# Antibody Fv design against an Actinomycetes putative quinol monooxygenase

Target sequence: MPELAIWATLKVLPGQQEAAEKFFAFSREVLDSEPGTTSFFAVKIDDETYGIFDTFTDEEALKAHIDGPSGKEAVAGRVGTIFVGPPVITNSVVIERGSEGLRS

Starting Fv: VH: QVQLQQSGPELVRPGVSVKISCKGSGYTITFLAIHWVKQSHAESLEWIGVINLGDGISNYNQKFKDKATMTVDISSSTAYLELARLTSEDSAIYYCARHKGYKVFLAYWGQGTLVTVSS VL: DIVMTQTPKFLLVSAGDKVTITCKASQSIDNAVTWYQQKPGQSPKLLIYYADTRHTGVPDRFTGSGYGTDFTFTISTVQAEDLAVYFCQQTTVPPFTFGGGTKVEIK

Predicted structure:
């Protein structure tokens, strides 16, 4: 079964960069209870925009993350306070992994 | 399902303050954002602001910055709207409302709280 | 702040008529418009989100369209129970402003 992934970008309200980064740090902590979430990257693209890339073992793991403490509802509850609007989200399938999967 | 229950009507004198409550229910209450909306008459809805019940972070419409204060009591899953130094222009129905996910904006609305300011 | 200019303010129609309501945003909001119905004595009810997507349980006669600044909400064949005030709201950036409302009455 191929790994699944989510690409998300989020616009952050002026002055809310620290709050956004604190939320992403909380998301990292949630991973301790999400064994099906295999990778998590939170990146700062610029002062207004952050990106999230997550990977999951299967659809059940993806759903557990989306329905979890840092998932869809948690992000939605911060639209208008931390985030300007809804995230732009793309679901995808992992076809290749670097460094850990390609070492020979 | 999510339900929003608001406190009852308020009849108050000019110059006092009033505090309206909005109690949320449903799974995952700590992620809710509660929006407050003023309805002065049947054809007038104004967005007051939004507050997150989990962390208390808020954002106000600048029009209401000096009139309204939003707070939360996380332990009781309750949001509050306090309106200060009331005048007749503050007489309105005040609604709390919440999103359903990030796409379905204000999907759930409380029943409204009528505030009447009279001398 | 983004101003949502909603027209018309009032419509008097017969059952079976087509109702068309427009909202014009003062700047582009892509498709981030939401439409609400408020029947007499009730709280607002969400009908359409993201310009054209019906909320669960909303009848097919309610449709929306538009992108950018110009948005349209349509009731294809109005029924007696559609007597209400209808509002648009932009949902792209706070403050999340509403249009001025359209009162629809049925003869």
């Amino acid at each position: 079964m191929p790994e699944l992934a989510i690409w998300a970008t989020l616009k952050v309200l002026p002055g809310q960069q620290e709050a956004a980064e604190k939320f992403f740090a909380f998301s990292r902590e949630v991973l301790d209870s999400e064994p099906g979430t295999t990778s998590f990257f939170a990146v700062k693209i610029d002062d207004e925009t952050y990106g999230i890339f997550d990977t999951f073992t299967d659809e059940e793991a993806l759903k557990a993350h989306i329905d979890g403490p840092s998932g869809k509802e948690a992000v939605a509850g911060r639209v208008g306070t931390i985030f300007v609007g809804p995230p732009v989200i793309t679901n995808s399938v992992v076809i290749e992994r670097g460094s850990e999967g390609l070492r020979s | 399902q999510v339900q929003l229950q608001q406190s009852g009507p308020e009849l108050v004198r000019p110059g006092v303050s009033v505090k309206i409550s909005c109690k949320g229910s449903g799974y995952t209450i700590t992620f809710l954002a509660i929006h407050w909306v003023k309805q002065s008459h049947a054809e007038s809805l104004e967005w007051i602001g939004v507050i997150n019940l989990g962390d208390g972070i808020s954002n106000y419409n600048q029009k209401f910055k000096d009139k309204a204060t939003m707070t939360v009591d996380i332990s009781s899953s309750t949001a509050y709207l306090e309106l200060a130094r009331l005048t007749s222009e503050d007489s309105a129905i005040y609604y709390c409302a919440r999103h359903k996910g990030y796409k379905v904006f204000l999907a759930y609305w409380g029943q409204g709280t009528l505030v009447t300011v009279s001398s | 702040d983004i101003v949502m200019t909603q027209t018309p303010k009032f419509l008097l129609v017969s059952a079976g008529d087509k109702v068309t309501i427009t909202c014009k945003a003062s700047q582009s909001i892509d498709n981030a418009v939401t439409w609400y119905q408020q029947k007499p004595g009730q709280s607002p009810k969400l009908l359409i989100y993201y310009a054209d997507t019906r909320h669960t349980g909303v009848p097919d006669r309610f449709t929306g369209s538009g992108y950018g600044t110009d948005f349209t909400f349509t009731i294809s064949t109005v029924q007696a129970e559609d007597l209400a005030v209808y509002f648009c709201q932009q949902t792209t950036v706070p403050p999340f402003t509403f249009g001025g409302g359209t009162k629809v009455e049925i003869k």

All structures and effects here are computed, not measured by experiment. Chains are numbered sequentially; H: and L: mark the antibody's heavy and light chains, and unprefixed residues belong to the target.

## Step 1: H:Ala33→Tyr / H:Val50→Gln / H:Ser58→Gln / H:Asn59→His

Predicted binding is sharply reduced, and the starting design remains the reference. Originally, H:Ala33 in CDR-H1 rests on Gly77, while in CDR-H2 H:Val50 covers Gly80 and Thr81, H:Ser58 grazes Thr81, and H:Asn59 hydrogen-bonds to the Gly80 backbone. The variant has no reliable placement. Every swap adds bulk, so crowding is plausible, but none can be singled out.

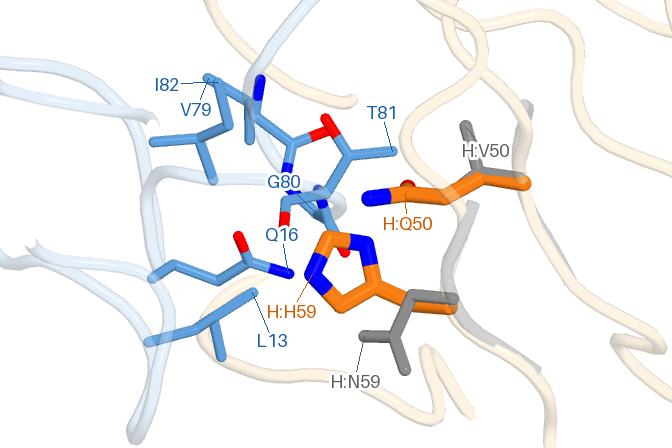
H:Asn59→His and H:Val50→Gln laid onto the earlier pose near Gly80 and Thr81, with old side chains gray, new ones orange and target residues blue. The close-ups each come from a single predicted structure, whose polar contacts are dashed; some don't hold up in repeat predictions, and the text doesn't count them.

## Step 2: H:His99→Phe

This CDR-H3 swap plainly reduces predicted binding and is dropped. Histidine lies against Ala76 and Gly77, whereas phenylalanine meets Ala76, Val79 and Pro86, and H:Phe105 also reaches Pro86. These hydrophobic gains seem to cost too much in this setting: the H:Gly101 backbone loses its hydrogen bond to Glu73, H:Val50 leaves Thr81, and H:Ile57 leaves Ile82.

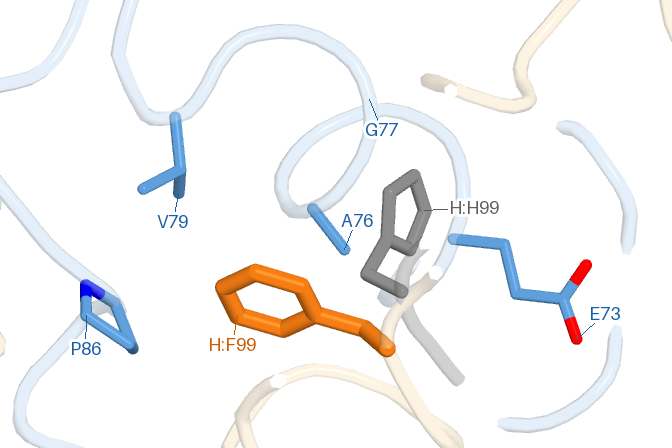
H:His99→Phe with Ala76, Gly77, Val79 and Pro86.

## Step 3: H:Ala33→Gly / H:His99→Arg / H:Gly101→Arg / H:Tyr102→Gly

Predicted binding is greatly reduced, so the reference stands. The swaps alter the residues facing Ala76, Gly77 and Glu73, and remove the H:Tyr102 ring that spans Lys72, Ala76, Pro86, Pro87 and Ile89. No dependable pose emerges. Long, charged arginines may fit poorly near Lys72 and the hydrophobic surface, though their effect is not isolated.

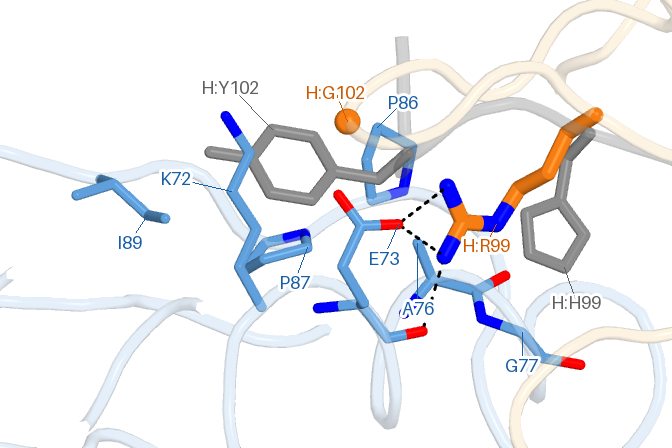
H:His99→Arg and H:Tyr102→Gly with Lys72, Ala76, Gly77 and Pro86.

## Step 4: H:Phe31→Val / H:Leu32→Tyr / H:Gly101→Ser / H:Tyr102→Gly

Predicted binding is plainly improved, and this variant becomes the reference. H:Phe31 spread over Pro69, Glu73 and Ala74; valine keeps only Glu73. H:Leu32 had no stable partner, but tyrosine hydrogen-bonds to Glu73, as does H:Ser101 in place of the glycine's backbone bond. H:Gly102 gives up the ring's broad contact, H:His99 leaves Gly77, and H:Val104 gains Val79.

Hydroxyl groups suit a carboxylate, so the bonds to Glu73 may explain the gain, although credit belongs to the whole set. Evidently the H:Tyr102 ring is dispensable here.

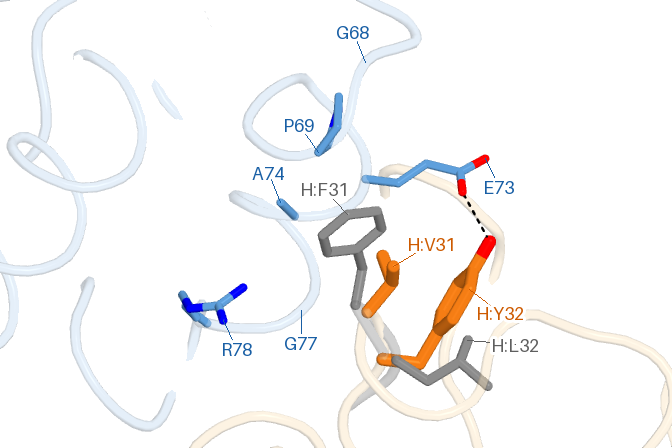
H:Phe31→Val and H:Leu32→Tyr with Pro69, Glu73 and Ala74.

## Step 5: H:Lys103→Glu

Predicted binding is essentially unchanged, and the swap is not kept. Lysine and glutamate both merely brush Ala76 from CDR-H3. Neither shows a charged partner in this pose, which may be why reversing the charge matters so little.

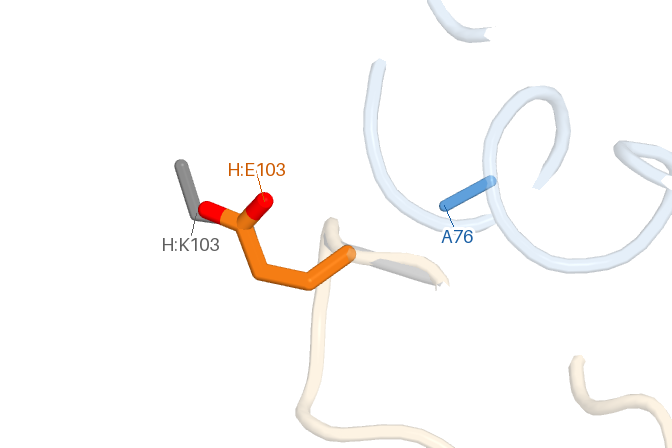
H:Lys103→Glu beside Ala76.

## Step 6: H:Ser58→Gln

On its own, this swap from step 1 severely reduces predicted binding and is discarded. Serine only skims Gln16 and Thr81, yet with glutamine the complex cannot be placed reliably. Such faint contacts do not explain the loss. A small residue may help CDR-H2 position its neighbors, H:Ile57 and H:Asn59.

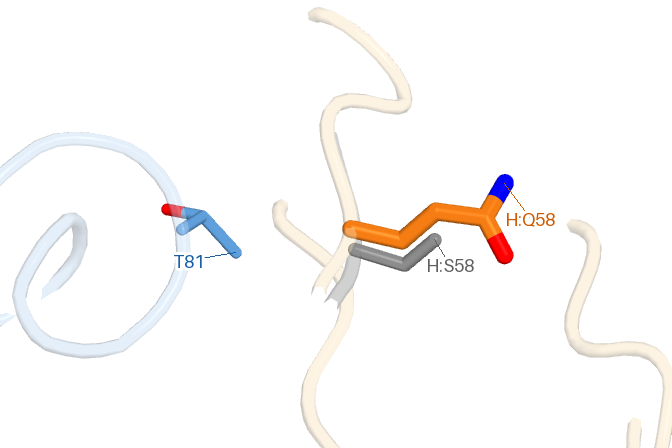
H:Ser58→Gln beside Thr81.

## Step 7: H:His99→Phe

This time predicted binding is plainly improved, giving a new reference. The ring trades histidine's contact with Ala76 for Val79, and H:Val104 gains Pro86, while H:Ala33 loosens from Gly77. Phenylalanine suits this nonpolar patch, and the losses of step 2 do not recur. The swaps from step 4 probably let the loop accommodate it.

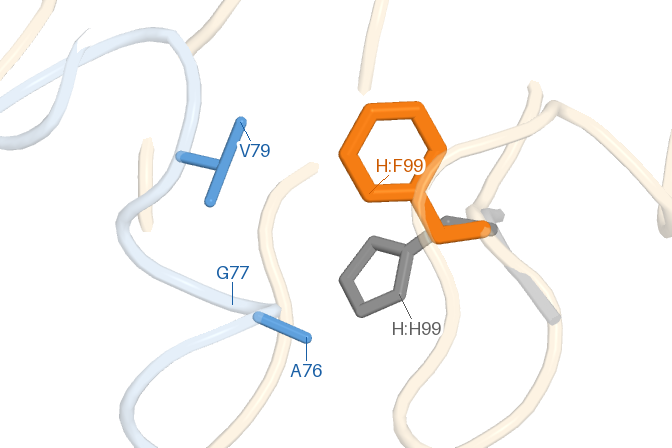
H:His99→Phe with Ala76, Gly77 and Val79.

## Step 8: H:Ile57→Thr / L:Pro94→Met

The pair leaves predicted binding much reduced and is set aside. In the reference, H:Ile57 nestles against Thr81 and Ile82, and L:Pro94 in CDR-L3 against Gly80 and Val84. The variant finds no trustworthy pose. Threonine offers less hydrophobic surface and methionine lacks proline's backbone restraint; either could loosen the hold on this target loop.

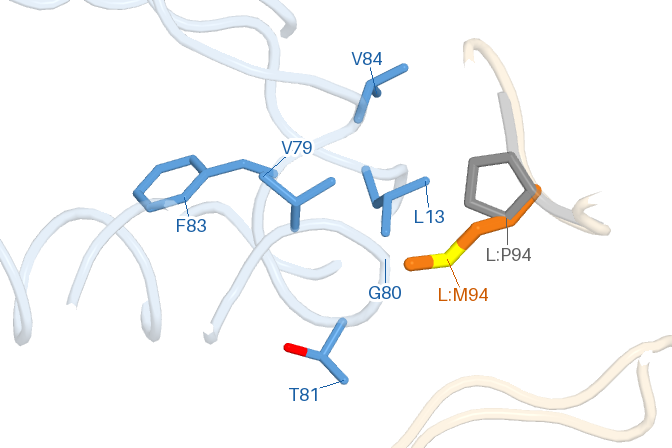
L:Pro94→Met laid onto the earlier pose near Leu13, Gly80 and Val84.

## Step 9: L:Thr92→His

Predicted binding stays about the same, and threonine is retained. Either side chain makes only glancing contact with Val84, suggesting that this CDR-L3 position lies at the rim of the interface.

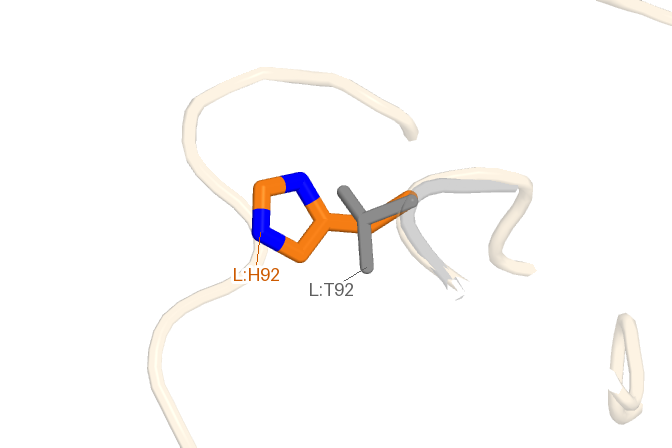
L:Thr92→His, with no target residue close enough to draw.

## Step 10: H:Ile51→Met / H:Ser58→Asn / L:Thr92→Ala / L:Pro94→Tyr

Predicted binding is heavily reduced, and the reference holds. H:Ile51, H:Ser58 and L:Thr92 have only marginal contacts, whereas L:Pro94 sits against Gly80 and Val84. The variant's placement is too uncertain to read. Enlarging H:Ser58 and replacing L:Pro94 echo steps 6 and 8, making them suspects without settling the cause.

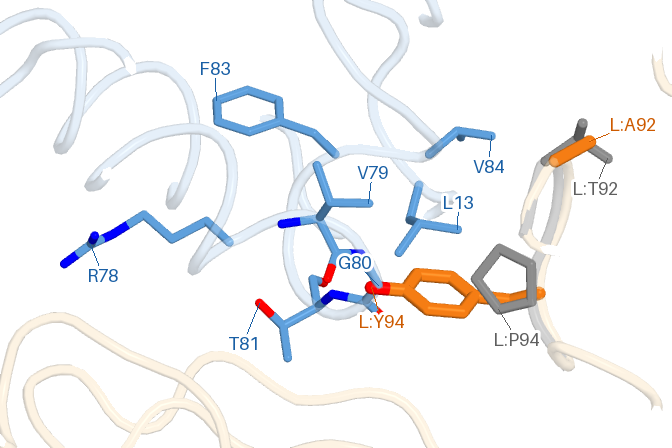
L:Pro94→Tyr and L:Thr92→Ala laid onto the earlier pose near Leu13, Gly80 and Val84.

## Step 11: H:Val31→Tyr

The result is plainly reduced predicted binding, so valine stays. Valine rests against Glu73, but tyrosine reaches to Pro69 instead, while H:Tyr32 adds close contact with Glu73. A compact side chain may fit better beside the hydrogen bonds to this glutamate.

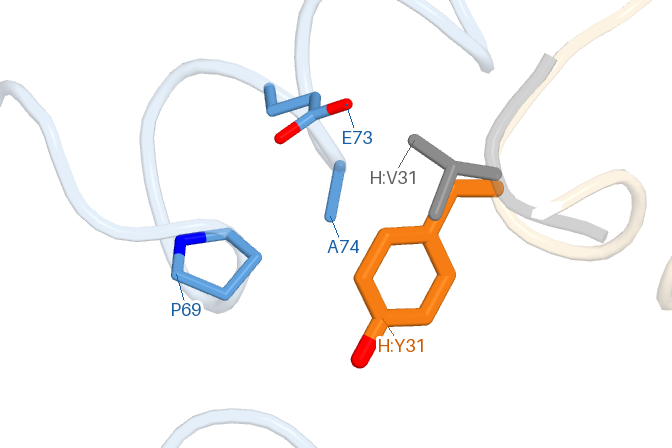
H:Val31→Tyr with Pro69, Glu73 and Ala74.

## Step 12: H:Val31→Phe / H:Tyr32→Leu / H:Ala33→Pro / H:Ser101→Lys

Predicted binding is strongly reduced, and none of these swaps is kept. H:Phe31 meets Arg78 rather than Glu73, H:Leu32 forfeits the hydrogen bond to Glu73, and H:Asp55 loses its salt bridge with Arg78. H:Lys101 replaces serine's hydrogen bond with a salt bridge to Glu73, H:Pro33 closes on Gly77, and H:Val104 adds Ala76. The new ion pair apparently cannot offset the disrupted polar network.

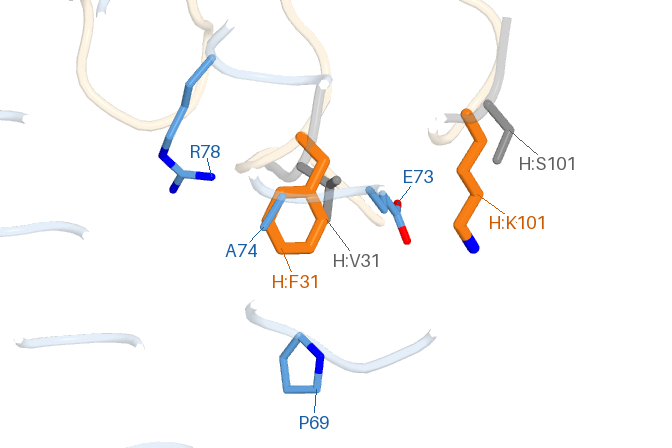
H:Val31→Phe and H:Ser101→Lys with Glu73 and Arg78.

## Step 13: H:Ile57→Trp / L:Pro94→Ile

Together these markedly reduce predicted binding, and both are dropped. Tryptophan keeps Thr81 and Ile82 and adds Ala19, but L:Ile94 abandons Gly80 and Val84 and only grazes Gln16. The pose shifts: H:Val31 gains Ala74, H:Tyr32 gains Gly77, and H:Phe99 gains Gly80. Meanwhile H:Val50 leaves Gly80, and H:Asn52 and H:Asn59 lose their hydrogen bonds to the Gly77 and Gly80 backbones. Those bonds seem worth more than the added surface.

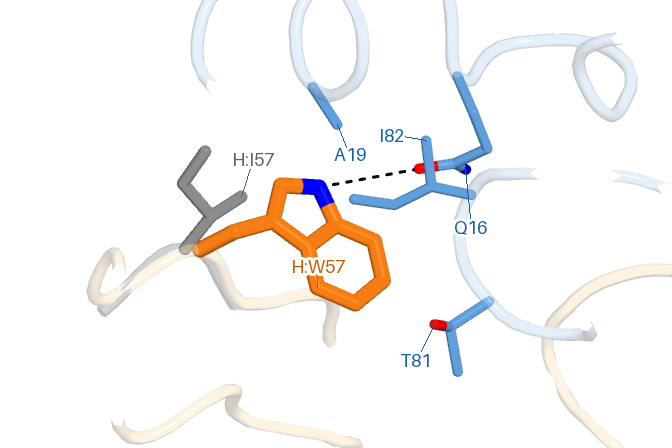
H:Ile57→Trp with Ala19, Thr81 and Ile82, the old binder laid onto the new pose.

## Step 14: H:Asn52→Asp

Predicted binding is plainly reduced, so asparagine remains. Its amide can donate a hydrogen bond to the Gly77 backbone, which charged aspartate cannot. Aspartate instead forms a salt bridge with Arg78; H:Ile57 loses Ile82, and H:Val104 gains Ala76. Since H:Asp55 already pairs with Arg78, another acid probably adds less than the backbone bond did.

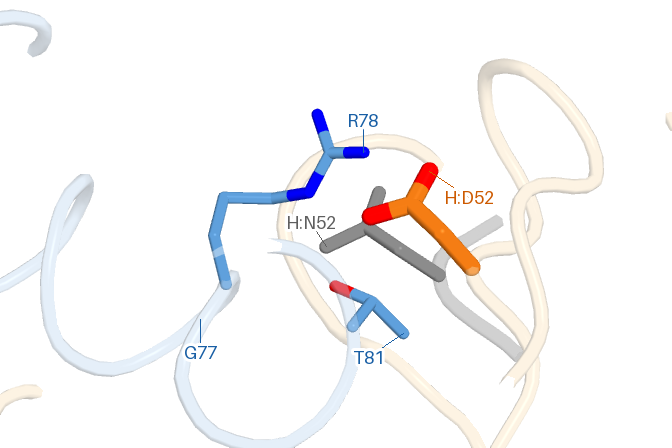
H:Asn52→Asp with Gly77, Arg78 and Thr81.

## Step 15: H:Lys103→Glu / L:Val93→Ala

Predicted binding is plainly improved, and the pair enters the reference. H:Lys103 now lies near the like-charged Lys72, and glutamate converts that repulsion into a salt bridge. L:Ala93 retains only a trace of valine's contact with Val84. Charge pairing is an attractive explanation, as step 5 showed neither this pairing nor a gain. However, H:Phe99 has arrived since then, and the light-chain swap may also contribute.

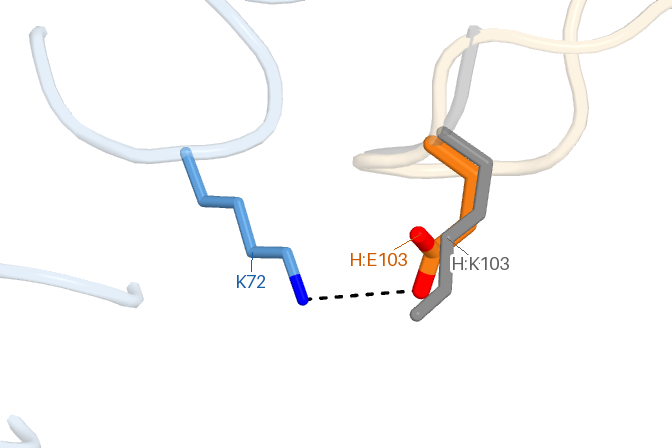
H:Lys103→Glu beside Lys72.

## Step 16: H:Val31→Leu / H:Ser101→Thr / H:Glu103→Lys / L:His55→Asn

This set plainly reduces predicted binding and is not adopted. H:Leu31 preserves contact with Glu73, while H:Thr101 touches it without serine's hydrogen bond. H:Lys103 brings back the repulsion with Lys72. In CDR-L2, neither L:His55 nor its replacement engages the target consistently. The lost polar interactions are the likeliest cause.

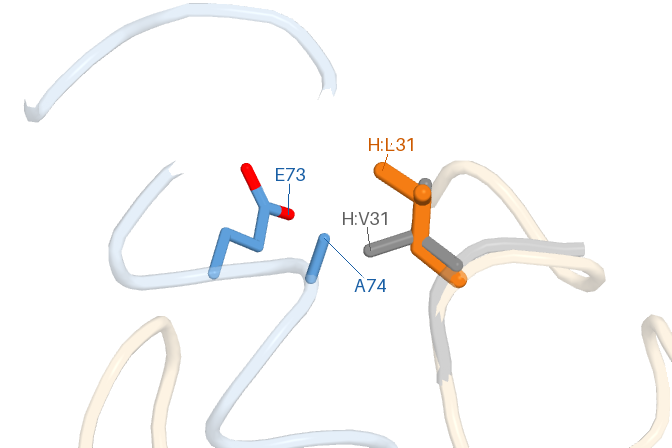
H:Val31→Leu with Glu73 and Ala74.

## Step 17: H:Val31→Tyr

As in step 11, predicted binding is plainly reduced and valine is kept. Tyrosine now touches both Pro69 and Glu73, but H:Ser101 loses its hydrogen bond to Glu73. The larger ring again seems to disturb the arrangement around that glutamate.

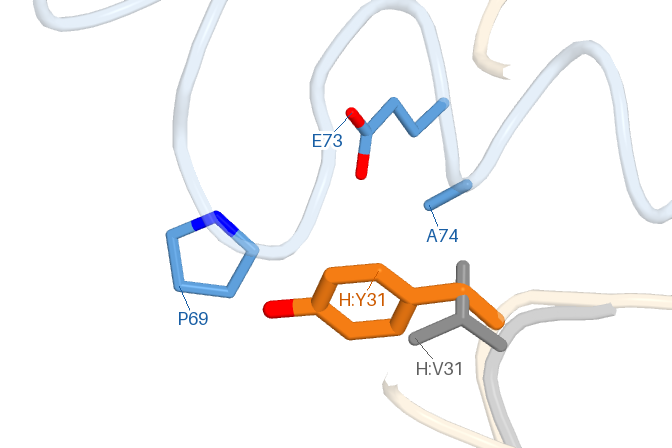
H:Val31→Tyr with Pro69, Glu73 and Ala74.

## Step 18: L:Thr92→Ser

Predicted binding is effectively unchanged, and the reference stays. Both residues just skirt Val84 and Gly85, so the missing methyl group probably has little to do at this peripheral position.

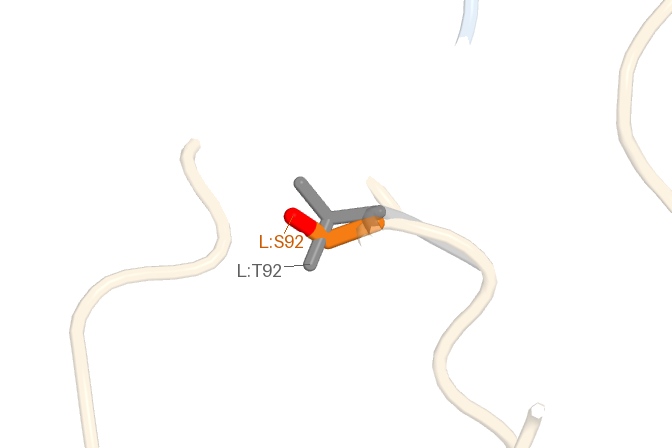
L:Thr92→Ser, with no target residue near enough to show.

## The resulting design

The best design is the one from step 15, with a confidently modelled interface and predicted binding greatly improved over the start. It carries H:Phe31→Val / H:Leu32→Tyr / H:His99→Phe / H:Gly101→Ser / H:Tyr102→Gly / H:Lys103→Glu / L:Val93→Ala.

Final Fv: VH: QVQLQQSGPELVRPGVSVKISCKGSGYTITVYAIHWVKQSHAESLEWIGVINLGDGISNYNQKFKDKATMTVDISSSTAYLELARLTSEDSAIYYCARFKSGEVFLAYWGQGTLVTVSS VL: DIVMTQTPKFLLVSAGDKVTITCKASQSIDNAVTWYQQKPGQSPKLLIYYADTRHTGVPDRFTGSGYGTDFTFTISTVQAEDLAVYFCQQTTAPPFTFGGGTKVEIK

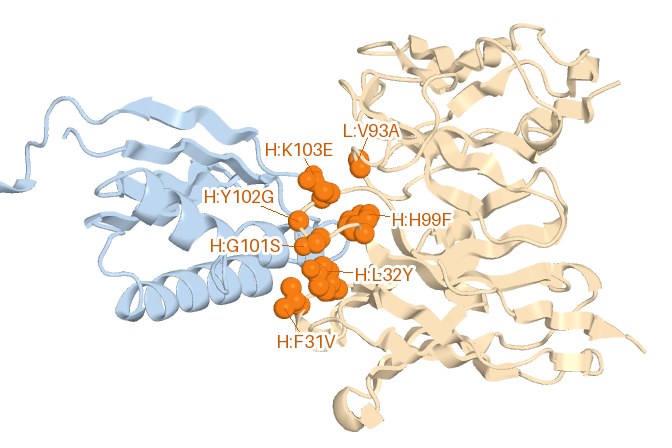
The final complex, with the target pale blue, the binder pale orange and side chains that differ from the start as orange spheres.

## What this target wants from a binder

Along the target helix, the predictions favor precise polar partners. Glu73 takes hydrogen bonds from H:Tyr32 and H:Ser101, with compact H:Val31 alongside. Lys72 and Arg78 pair with the acids H:Glu103 and H:Asp55. The Gly77 backbone is held by the amide of H:Asn52, and H:Asn59 serves Gly80 similarly in the following loop.

Around that loop, the predictions favor snug nonpolar side chains. H:Phe99 meets Val79, though it helps only after the swaps of step 4, and H:Val104 covers Val79 and Pro86. H:Val50 and H:Ile57 span Gly80 to Ile82, L:Phe96 lies over Gly80, and L:Pro94 meets Leu13 and Val84.

The predictions disfavor tyrosine at H:31, aspartate at H:52, glutamine at H:58 and, less certainly, a positive charge facing Lys72. Every variant replacing H:Ala33, H:Ile57 or L:Pro94 fares far worse, though always with other swaps present. L:92 tolerates histidine or serine. Overall, preserving the hydrogen bonds to Glu73 and the glycine backbones appears more valuable than adding bulk or another salt bridge at their expense.